Substitutions in a minibinder against an Actinomycetota NUDIX domain-containing protein

The binder covered a largely nonpolar surface of a NUDIX domain-containing protein from Actinomycetota, formed by proline-rich helical and loop segments near the C terminus and an adjacent strand. All structures and binding effects described here were inferred by computation, not observed experimentally.

Target sequence: MAMTHGRHIAMENRTDARPENSPPEMVEEVDAAGNVLRLVSRREMRAEGLRHRSVFIAVMSEAGQILVHRRAETKDVWPGWWDLAVGGVLSPGESFEDGARREVAEELGLAGASLEPLGTGAYSDATVSLLAGCFVCRTEGPFTFADGEITEAHWVSQEELPVWLGAKPFLPDSVALVLPRLWRE

Starting 69-residue minibinder: PSELAKERTRWAIGILKAMRSSGSSRDDIRTWIKYVMIPINPELMYETIDALARRDYDEVFKLLEDFAA

Co-folded model of the target and the binder:
Amino acid sequence: MAMTHGRHIAMENRTDARPENSPPEMVEEVDAAGNVLRLVSRREMRAEGLRHRSVFIAVMSEAGQILVHRRAETKDVWPGWWDLAVGGVLSPGESFEDGARREVAEELGLAGASLEPLGTGAYSDATVSLLAGCFVCRTEGPFTFADGEITEAHWVSQEELPVWLGAKPFLPDSVALVLPRLWRE
Amino acid sequence: PSELAKERTRWAIGILKAMRSSGSSRDDIRTWIKYVMIPINPELMYETIDALARRDYDEVFKLLEDFAA
Repeated sequence: MAMTHGRHIAMENRTDARPENSPPEMVEEVDAAGNVLRLVSRREMRAEGLRHRSVFIAVMSEAGQILVHRRAETKDVWPGWWDLAVGGVLSPGESFEDGARREVAEELGLAGASLEPLGTGAYSDATVSLLAGCFVCRTEGPFTFADGEITEAHWVSQEELPVWLGAKPFLPDSVALVLPRLWRE
Repeated sequence: PSELAKERTRWAIGILKAMRSSGSSRDDIRTWIKYVMIPINPELMYETIDALARRDYDEVFKLLEDFAA
């Protein structure tokens, strides 16, 4: 297998303590059309594989490189796997656009980022079921990885990305939804 | 193909199946095959690209499943 080669981004390992006794994170369970069925805890959503709304944001440099990262071992799905998008589950009542701005600010420290929509899509497998808003954020950084969810980050050229996908386990949902939308002519 | 290439091909076929059942467009499916699956395993290239160019998606899936078996 070909060696992966990306331009490593120096990690600023600043992890703020999260309250251990916080109320359960609540999320929306939705039907296939995106109508809210009820509010459930994130734990129940994961345990039952309930359809929810998420966002995925591909981060691209001016030169067209894609930000690739490794997920923390503490993530509730696919811990320690690689991803080519940042993102997360929407809060109740949150639009795809507002959620995308929040996730970029939380995970990368980019307040007020300009996001280009790539469209919406559905994804389901044995692990997750979701409707997602997909976006591109064009930026050179700098990044702050304050919440500890990203443990490695690299700029990867789009020509090298298939080598990375062939060598490392990547999140199936973000890859399935983002890459085709990103690589359309 | 190496065992890793076979494993990554099986993973990529799994993604393709999830894309179809989730309603991904034919253009998105074509992009996945052409720009991800073939570069991961170049031995798929001739027959799969030929079938894809003919828009014979049943043949494309057959070739990929036979390879991953």

Each mutant carried one substitution in the binder and was compared with the current lead, initially the starting design.

W11N replaced a helix 1 tryptophan that rested against target F170. Predicted binding trailed that of the current lead by a wide margin. The mutant could not be placed reliably on the target; asparagine is short and forms helices poorly, and either property may have contributed.

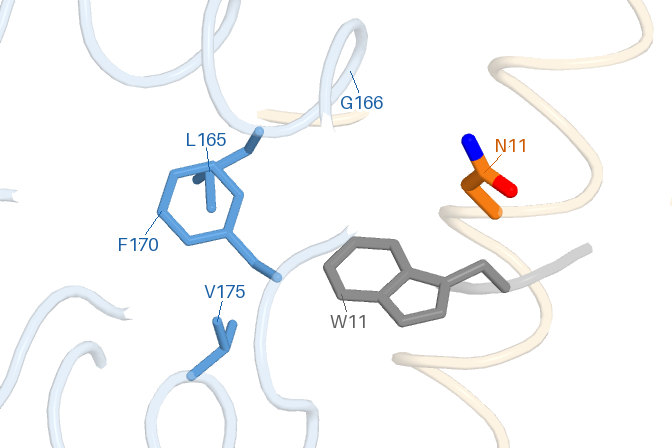
W11N is shown with the old side chain in gray, the new one in orange and target L165, G166, F170 and V175 in blue. In every panel, a dashed line is a polar contact in that particular model; the text follows the consensus of the predictions, so the two can differ.

S22R changed a helix 1 serine that contacted target Y123 and hydrogen-bonded to the S124 backbone. Modelled binding after the substitution was greatly reduced. No dependable arrangement emerged, possibly because arginine was too bulky to approach the strand as serine had.

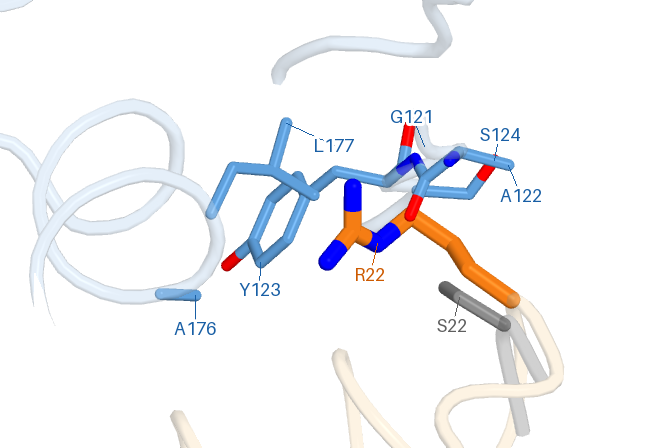
S22R is overlaid on the earlier design's pose, near target A122, Y123 and S124.

D28I altered a helix 2 aspartate that lay against target P180 and formed salt bridges with R181 and R184. The mutant showed sharply diminished predicted binding. Its position on the target was uncertain, and the loss of a negative charge beside the arginines was a plausible cause.

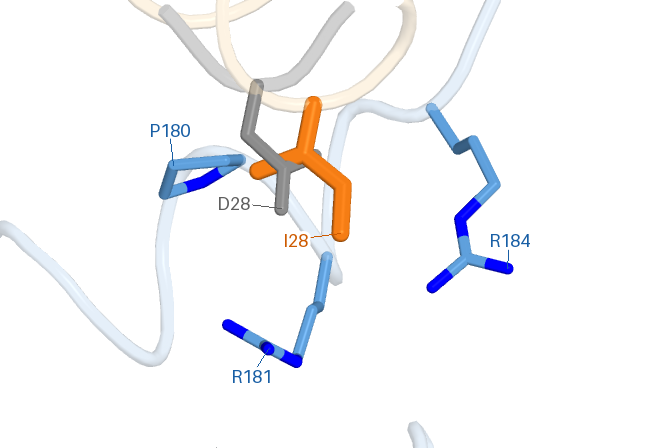
D28I is shown with target P180, R181 and R184.

A18G removed the helix 1 methyl group that touched target Y123. With this substitution, the binder was predicted to bind much less tightly. No convincing complex was obtained; glycine probably sacrificed a close nonpolar contact and loosened the helix.

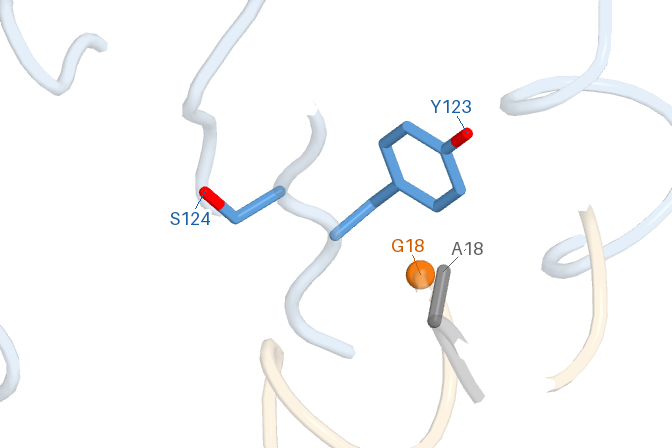
A18G is shown beside target Y123 and S124.

R8G replaced a helix 1 arginine that contacted target G166 and hydrogen-bonded to the backbones of L165 and K168. The modelled interface was far worse than that of the current lead. The binding geometry was unresolved, perhaps because glycine made this part of the helix too flexible.

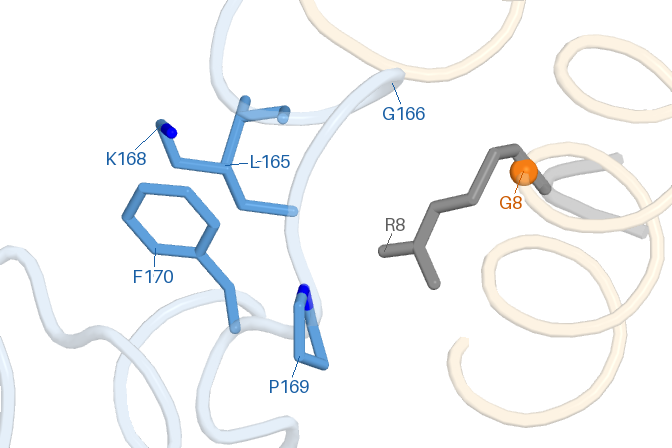
R8G is shown with target L165, G166 and K168.

R8V exchanged the same arginine, with its bonds to the target backbone, for valine. The resulting complex was expected to be about as stable as before, and the lead was retained. The binder shifted: its V8 met target P162, its L4 met V163, and its W32 bonded to the V175 backbone. These gains may have offset losses that included the contact of binder W11 with target F170 and the salt bridge from binder D28 to R184.

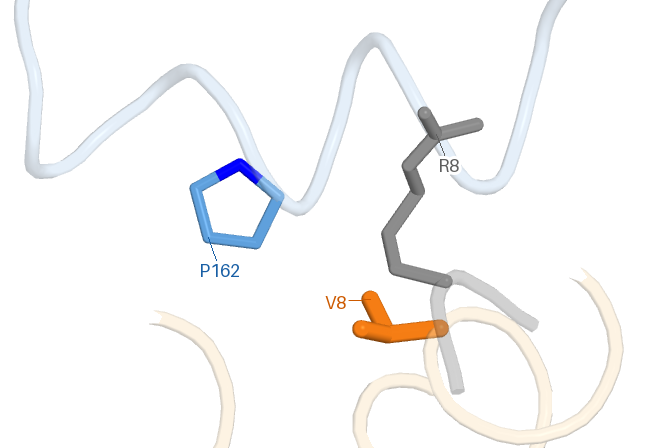
R8V is shown near target P162, with the old binder overlaid on the new pose.

M19I changed a helix 1 methionine that lay against target A176. Computed binding fell far short of that of the current lead. No reliable placement was found, suggesting that branched isoleucine could not reproduce the fit of flexible methionine.

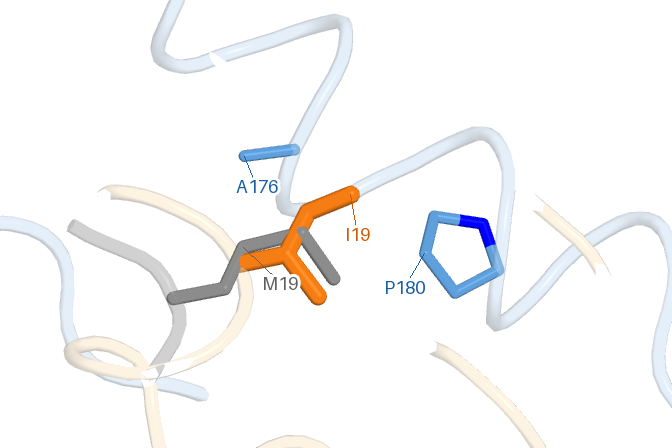
M19I is shown with target A176 and P180.

V36M lengthened a helix 2 side chain that contacted target L165. Predicted binding was greatly improved, and the mutant became the current lead. M36 still met L165, while binder Y35 gained a hydrogen bond to target Q158 and contacts with Q158 and L161. Binder I40 lost touch with target L165 and G166. The benefit may therefore have been indirect, through better seating of the neighbouring tyrosine.

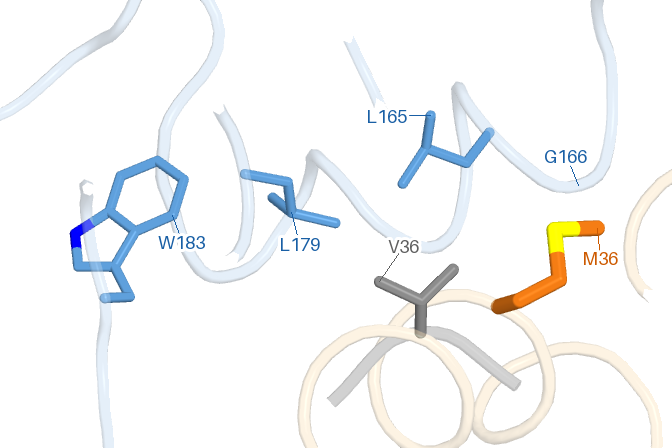
V36M is shown with target L165, G166, L179 and W183.

W11R placed arginine at the helix 1 site where tryptophan contacted target F170. The mutant showed enhanced computed binding and became the current lead, retaining V36M. R11 only grazed target W81 and P169; binder P39 reached target G166, and binder R8 lost its bond to the K168 backbone. These contacts did not clearly explain the gain, although arginine is longer and more helix-compatible than the asparagine tried earlier.

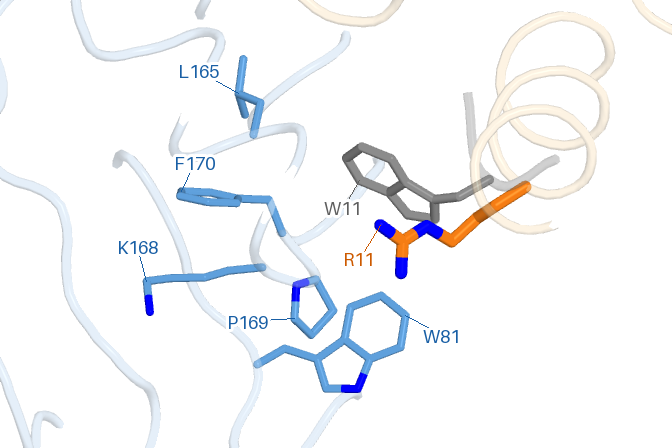
W11R is shown with target W81, P169 and F170.

K34M replaced a helix 2 lysine that formed a salt bridge with target E185 in the current lead. With methionine there, the binder was predicted to hold the target far less tightly. M34 made no persistent target contact, and binder Y35 no longer packed against Q158. Loss of the charge pairing was a likely contributor.

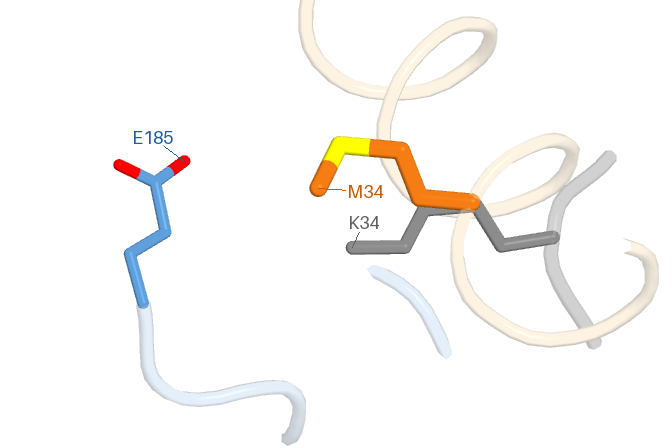
K34M is shown beside target E185.

W32V reduced the size of a helix 2 side chain that rested on target V175. The modelled interface was better, and this mutant, also carrying V36M and W11R, became the current lead. V32 contacted both V175 and P180, and binder I15 also reached V175, although binder M36 and P39 lost contact with target L165 and G166, respectively. A compact nonpolar residue probably let both helices settle around V175.

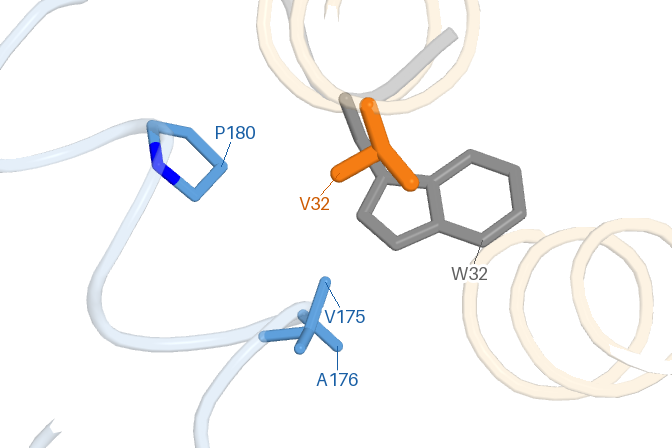
W32V is shown with target V175, A176 and P180.

M19I was introduced into this new lead, in which the methionine still contacted target A176. The complex was expected to be much less stable. I19 kept the A176 contact, but binder V32 left target P180 and binder Y35 left L165. Although binder R11 bonded to the target G166 backbone and M36 regained target L165, branching near the main chain apparently disturbed the surrounding fit.

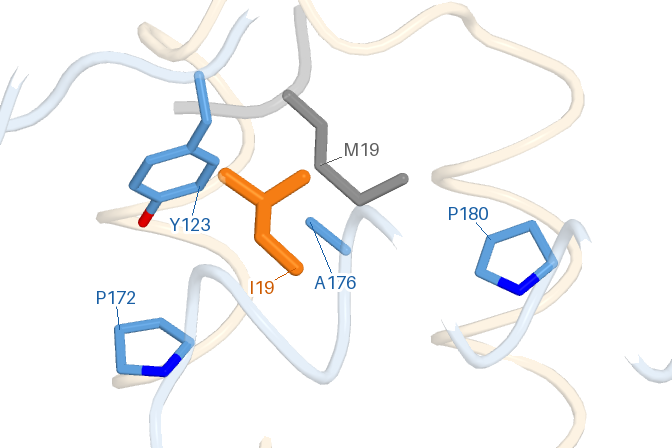
M19I is shown with target Y123, P172, A176 and P180.

I15W enlarged a helix 1 residue that sat against target P172 and V175. Predicted binding lagged far behind that of the current lead. Tryptophan kept those partners and added target F170, so the contacts alone did not account for the decline; the large ring may have strained the packing.

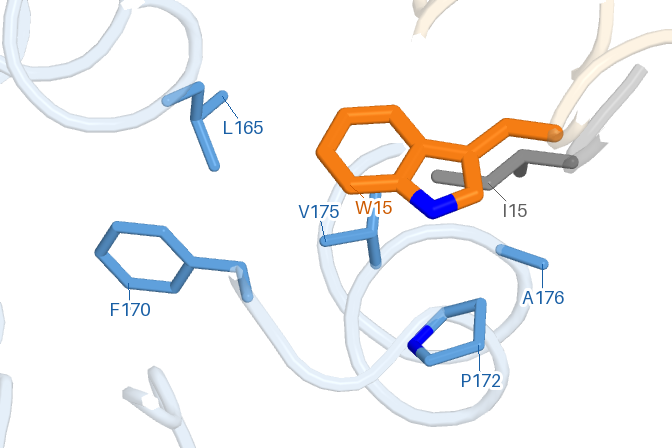
I15W is shown with target F170, P172 and V175.

R8E reversed the charge of the helix 1 arginine, which now contacted target G166 and bonded to its backbone. Modelled binding was essentially unchanged, and the substitution was not kept. E8 touched G166 without the hydrogen bond, while binder R11 gained target W81 and binder S22 lost Y123. As with valine, the outcome suggested that positive charge was dispensable here.

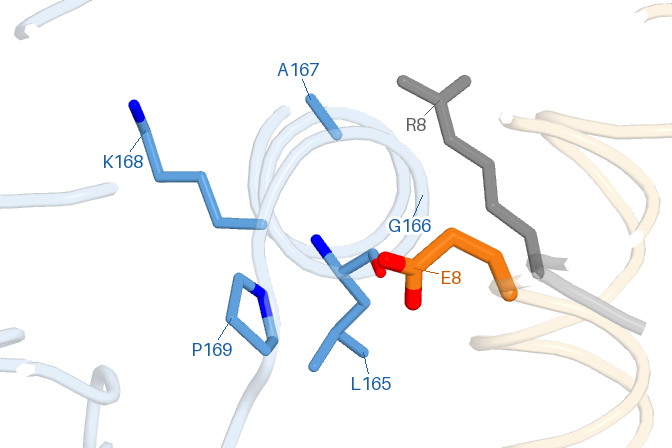
R8E is shown along target residues L165 to P169.

T31L replaced a helix 2 threonine that lay against target P180. Predicted binding was roughly preserved in the mutant, and the lead stood. Leucine contacted P180 and E185, and binder R30 formed a salt bridge with E185. These additions at the target's terminus may have been too exposed to yield a net gain.

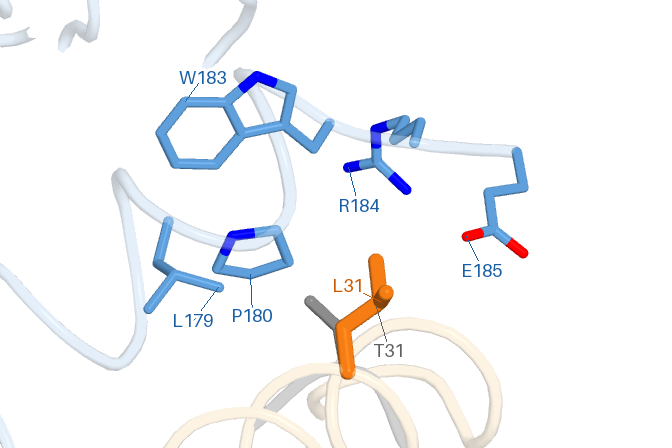
T31L is shown with target P180, W183 and E185.

A18W put a large ring in place of the helix 1 alanine that touched target Y123. With this substitution, the binder was computed to bind less tightly. W18 spread over target A122, Y123 and S124 and bonded to the A122 backbone, while binder R8 gained backbone bonds to A167 and K168. However, binder S22 lost its hold on the strand and binder V32 left target V175, suggesting that the ring displaced more useful interactions.

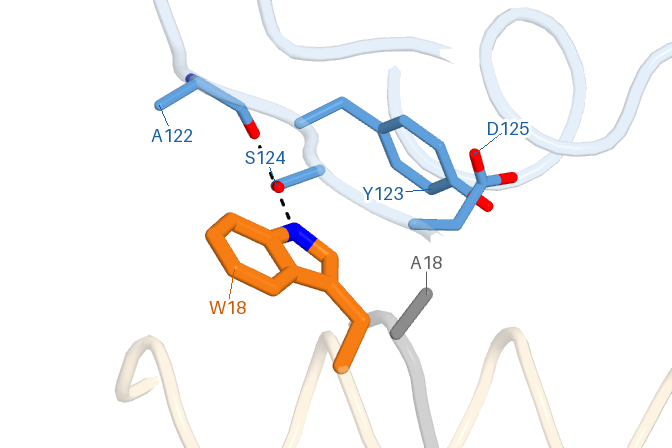
A18W is shown along target residues A122 to D125.

S21T added a methyl group to a helix 1 serine that only brushed target S124. The predicted interface was about equal to that of the current lead, which was retained. Threonine remained just as marginal, and binder R11 gained a bond to the target G166 backbone. The site was probably too peripheral for so small a change to matter.

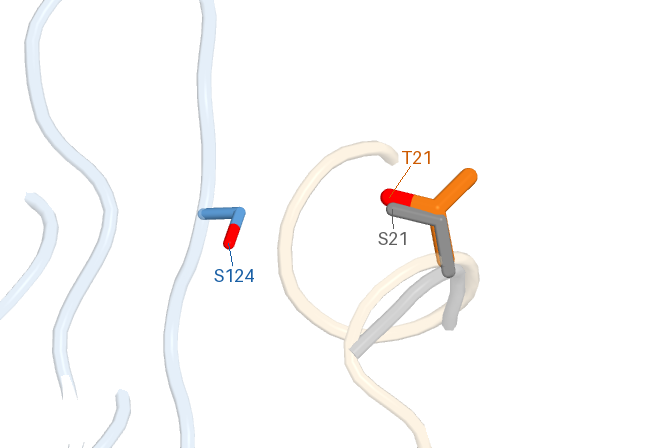
S21T is shown beside target S124.

V32S replaced the helix 2 valine lying against target V175 and P180. The resulting complex was expected to be less stable. Serine only skimmed V175, L179 and P180, and binder S22 lost target Y123, although binder R11 and I15 gained W81 and A176, respectively. A small polar group presumably covered this nonpolar patch poorly.

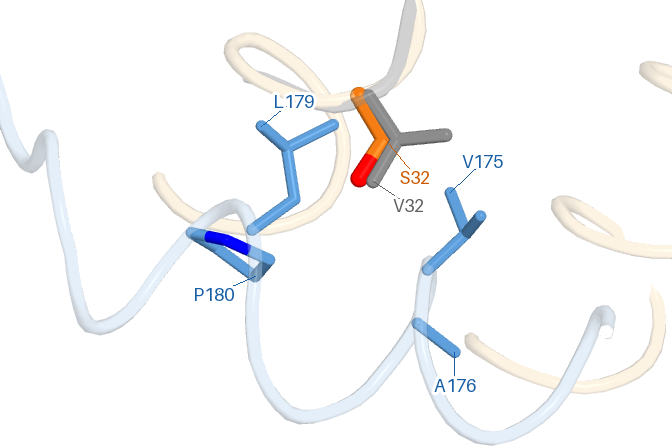
V32S is shown with target V175, L179 and P180.

The best design overall carried W11R, W32V and V36M. Its predicted binding far surpassed that of the starting design, and its interface was modelled with confidence.

Final sequence: PSELAKERTRRAIGILKAMRSSGSSRDDIRTVIKYMMIPINPELMYETIDALARRDYDEVFKLLEDFAA

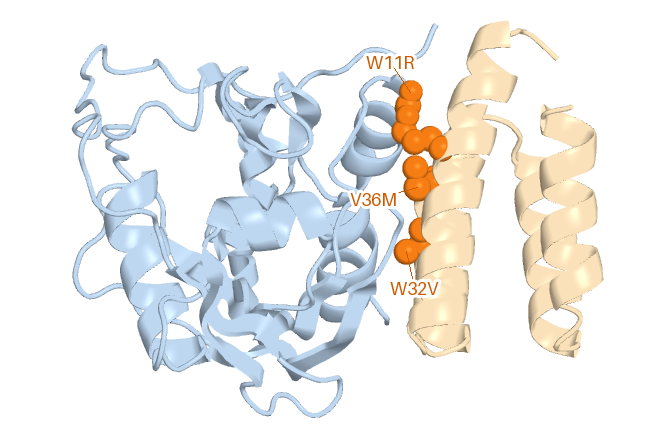
The whole final complex is shown with the target in pale blue, the binder in pale orange and the side chains introduced by W11R, W32V and V36M as orange spheres.

The predictions favored closely fitted nonpolar side chains flanked by polar anchors. On binder helix 1, these were I15 against target P172 and V175, unbranched M19 against A176, small A18 against Y123, and S22 bonded to the S124 backbone. On helix 2, they favored compact, nonpolar V32 against target V175 and P180, and acidic D28 beside R184. Binder Y35, which was never varied, bonded to target Q158 and lay among L161, P162, L165, L179 and W183, while binder I38 and P39 covered P162.

Methionine at binder position 36, arginine at 11 and lysine at 34 were also preferred, despite little direct contact in the final model, whereas positions 8, 21 and 31 tolerated some variation. The predictions disfavored glycine at 8 or 18, asparagine at 11, bulky residues at 15, 18 or 22, isoleucine at 19, nonpolar replacements at 28 or 34, and either a large ring or a small polar group at 32.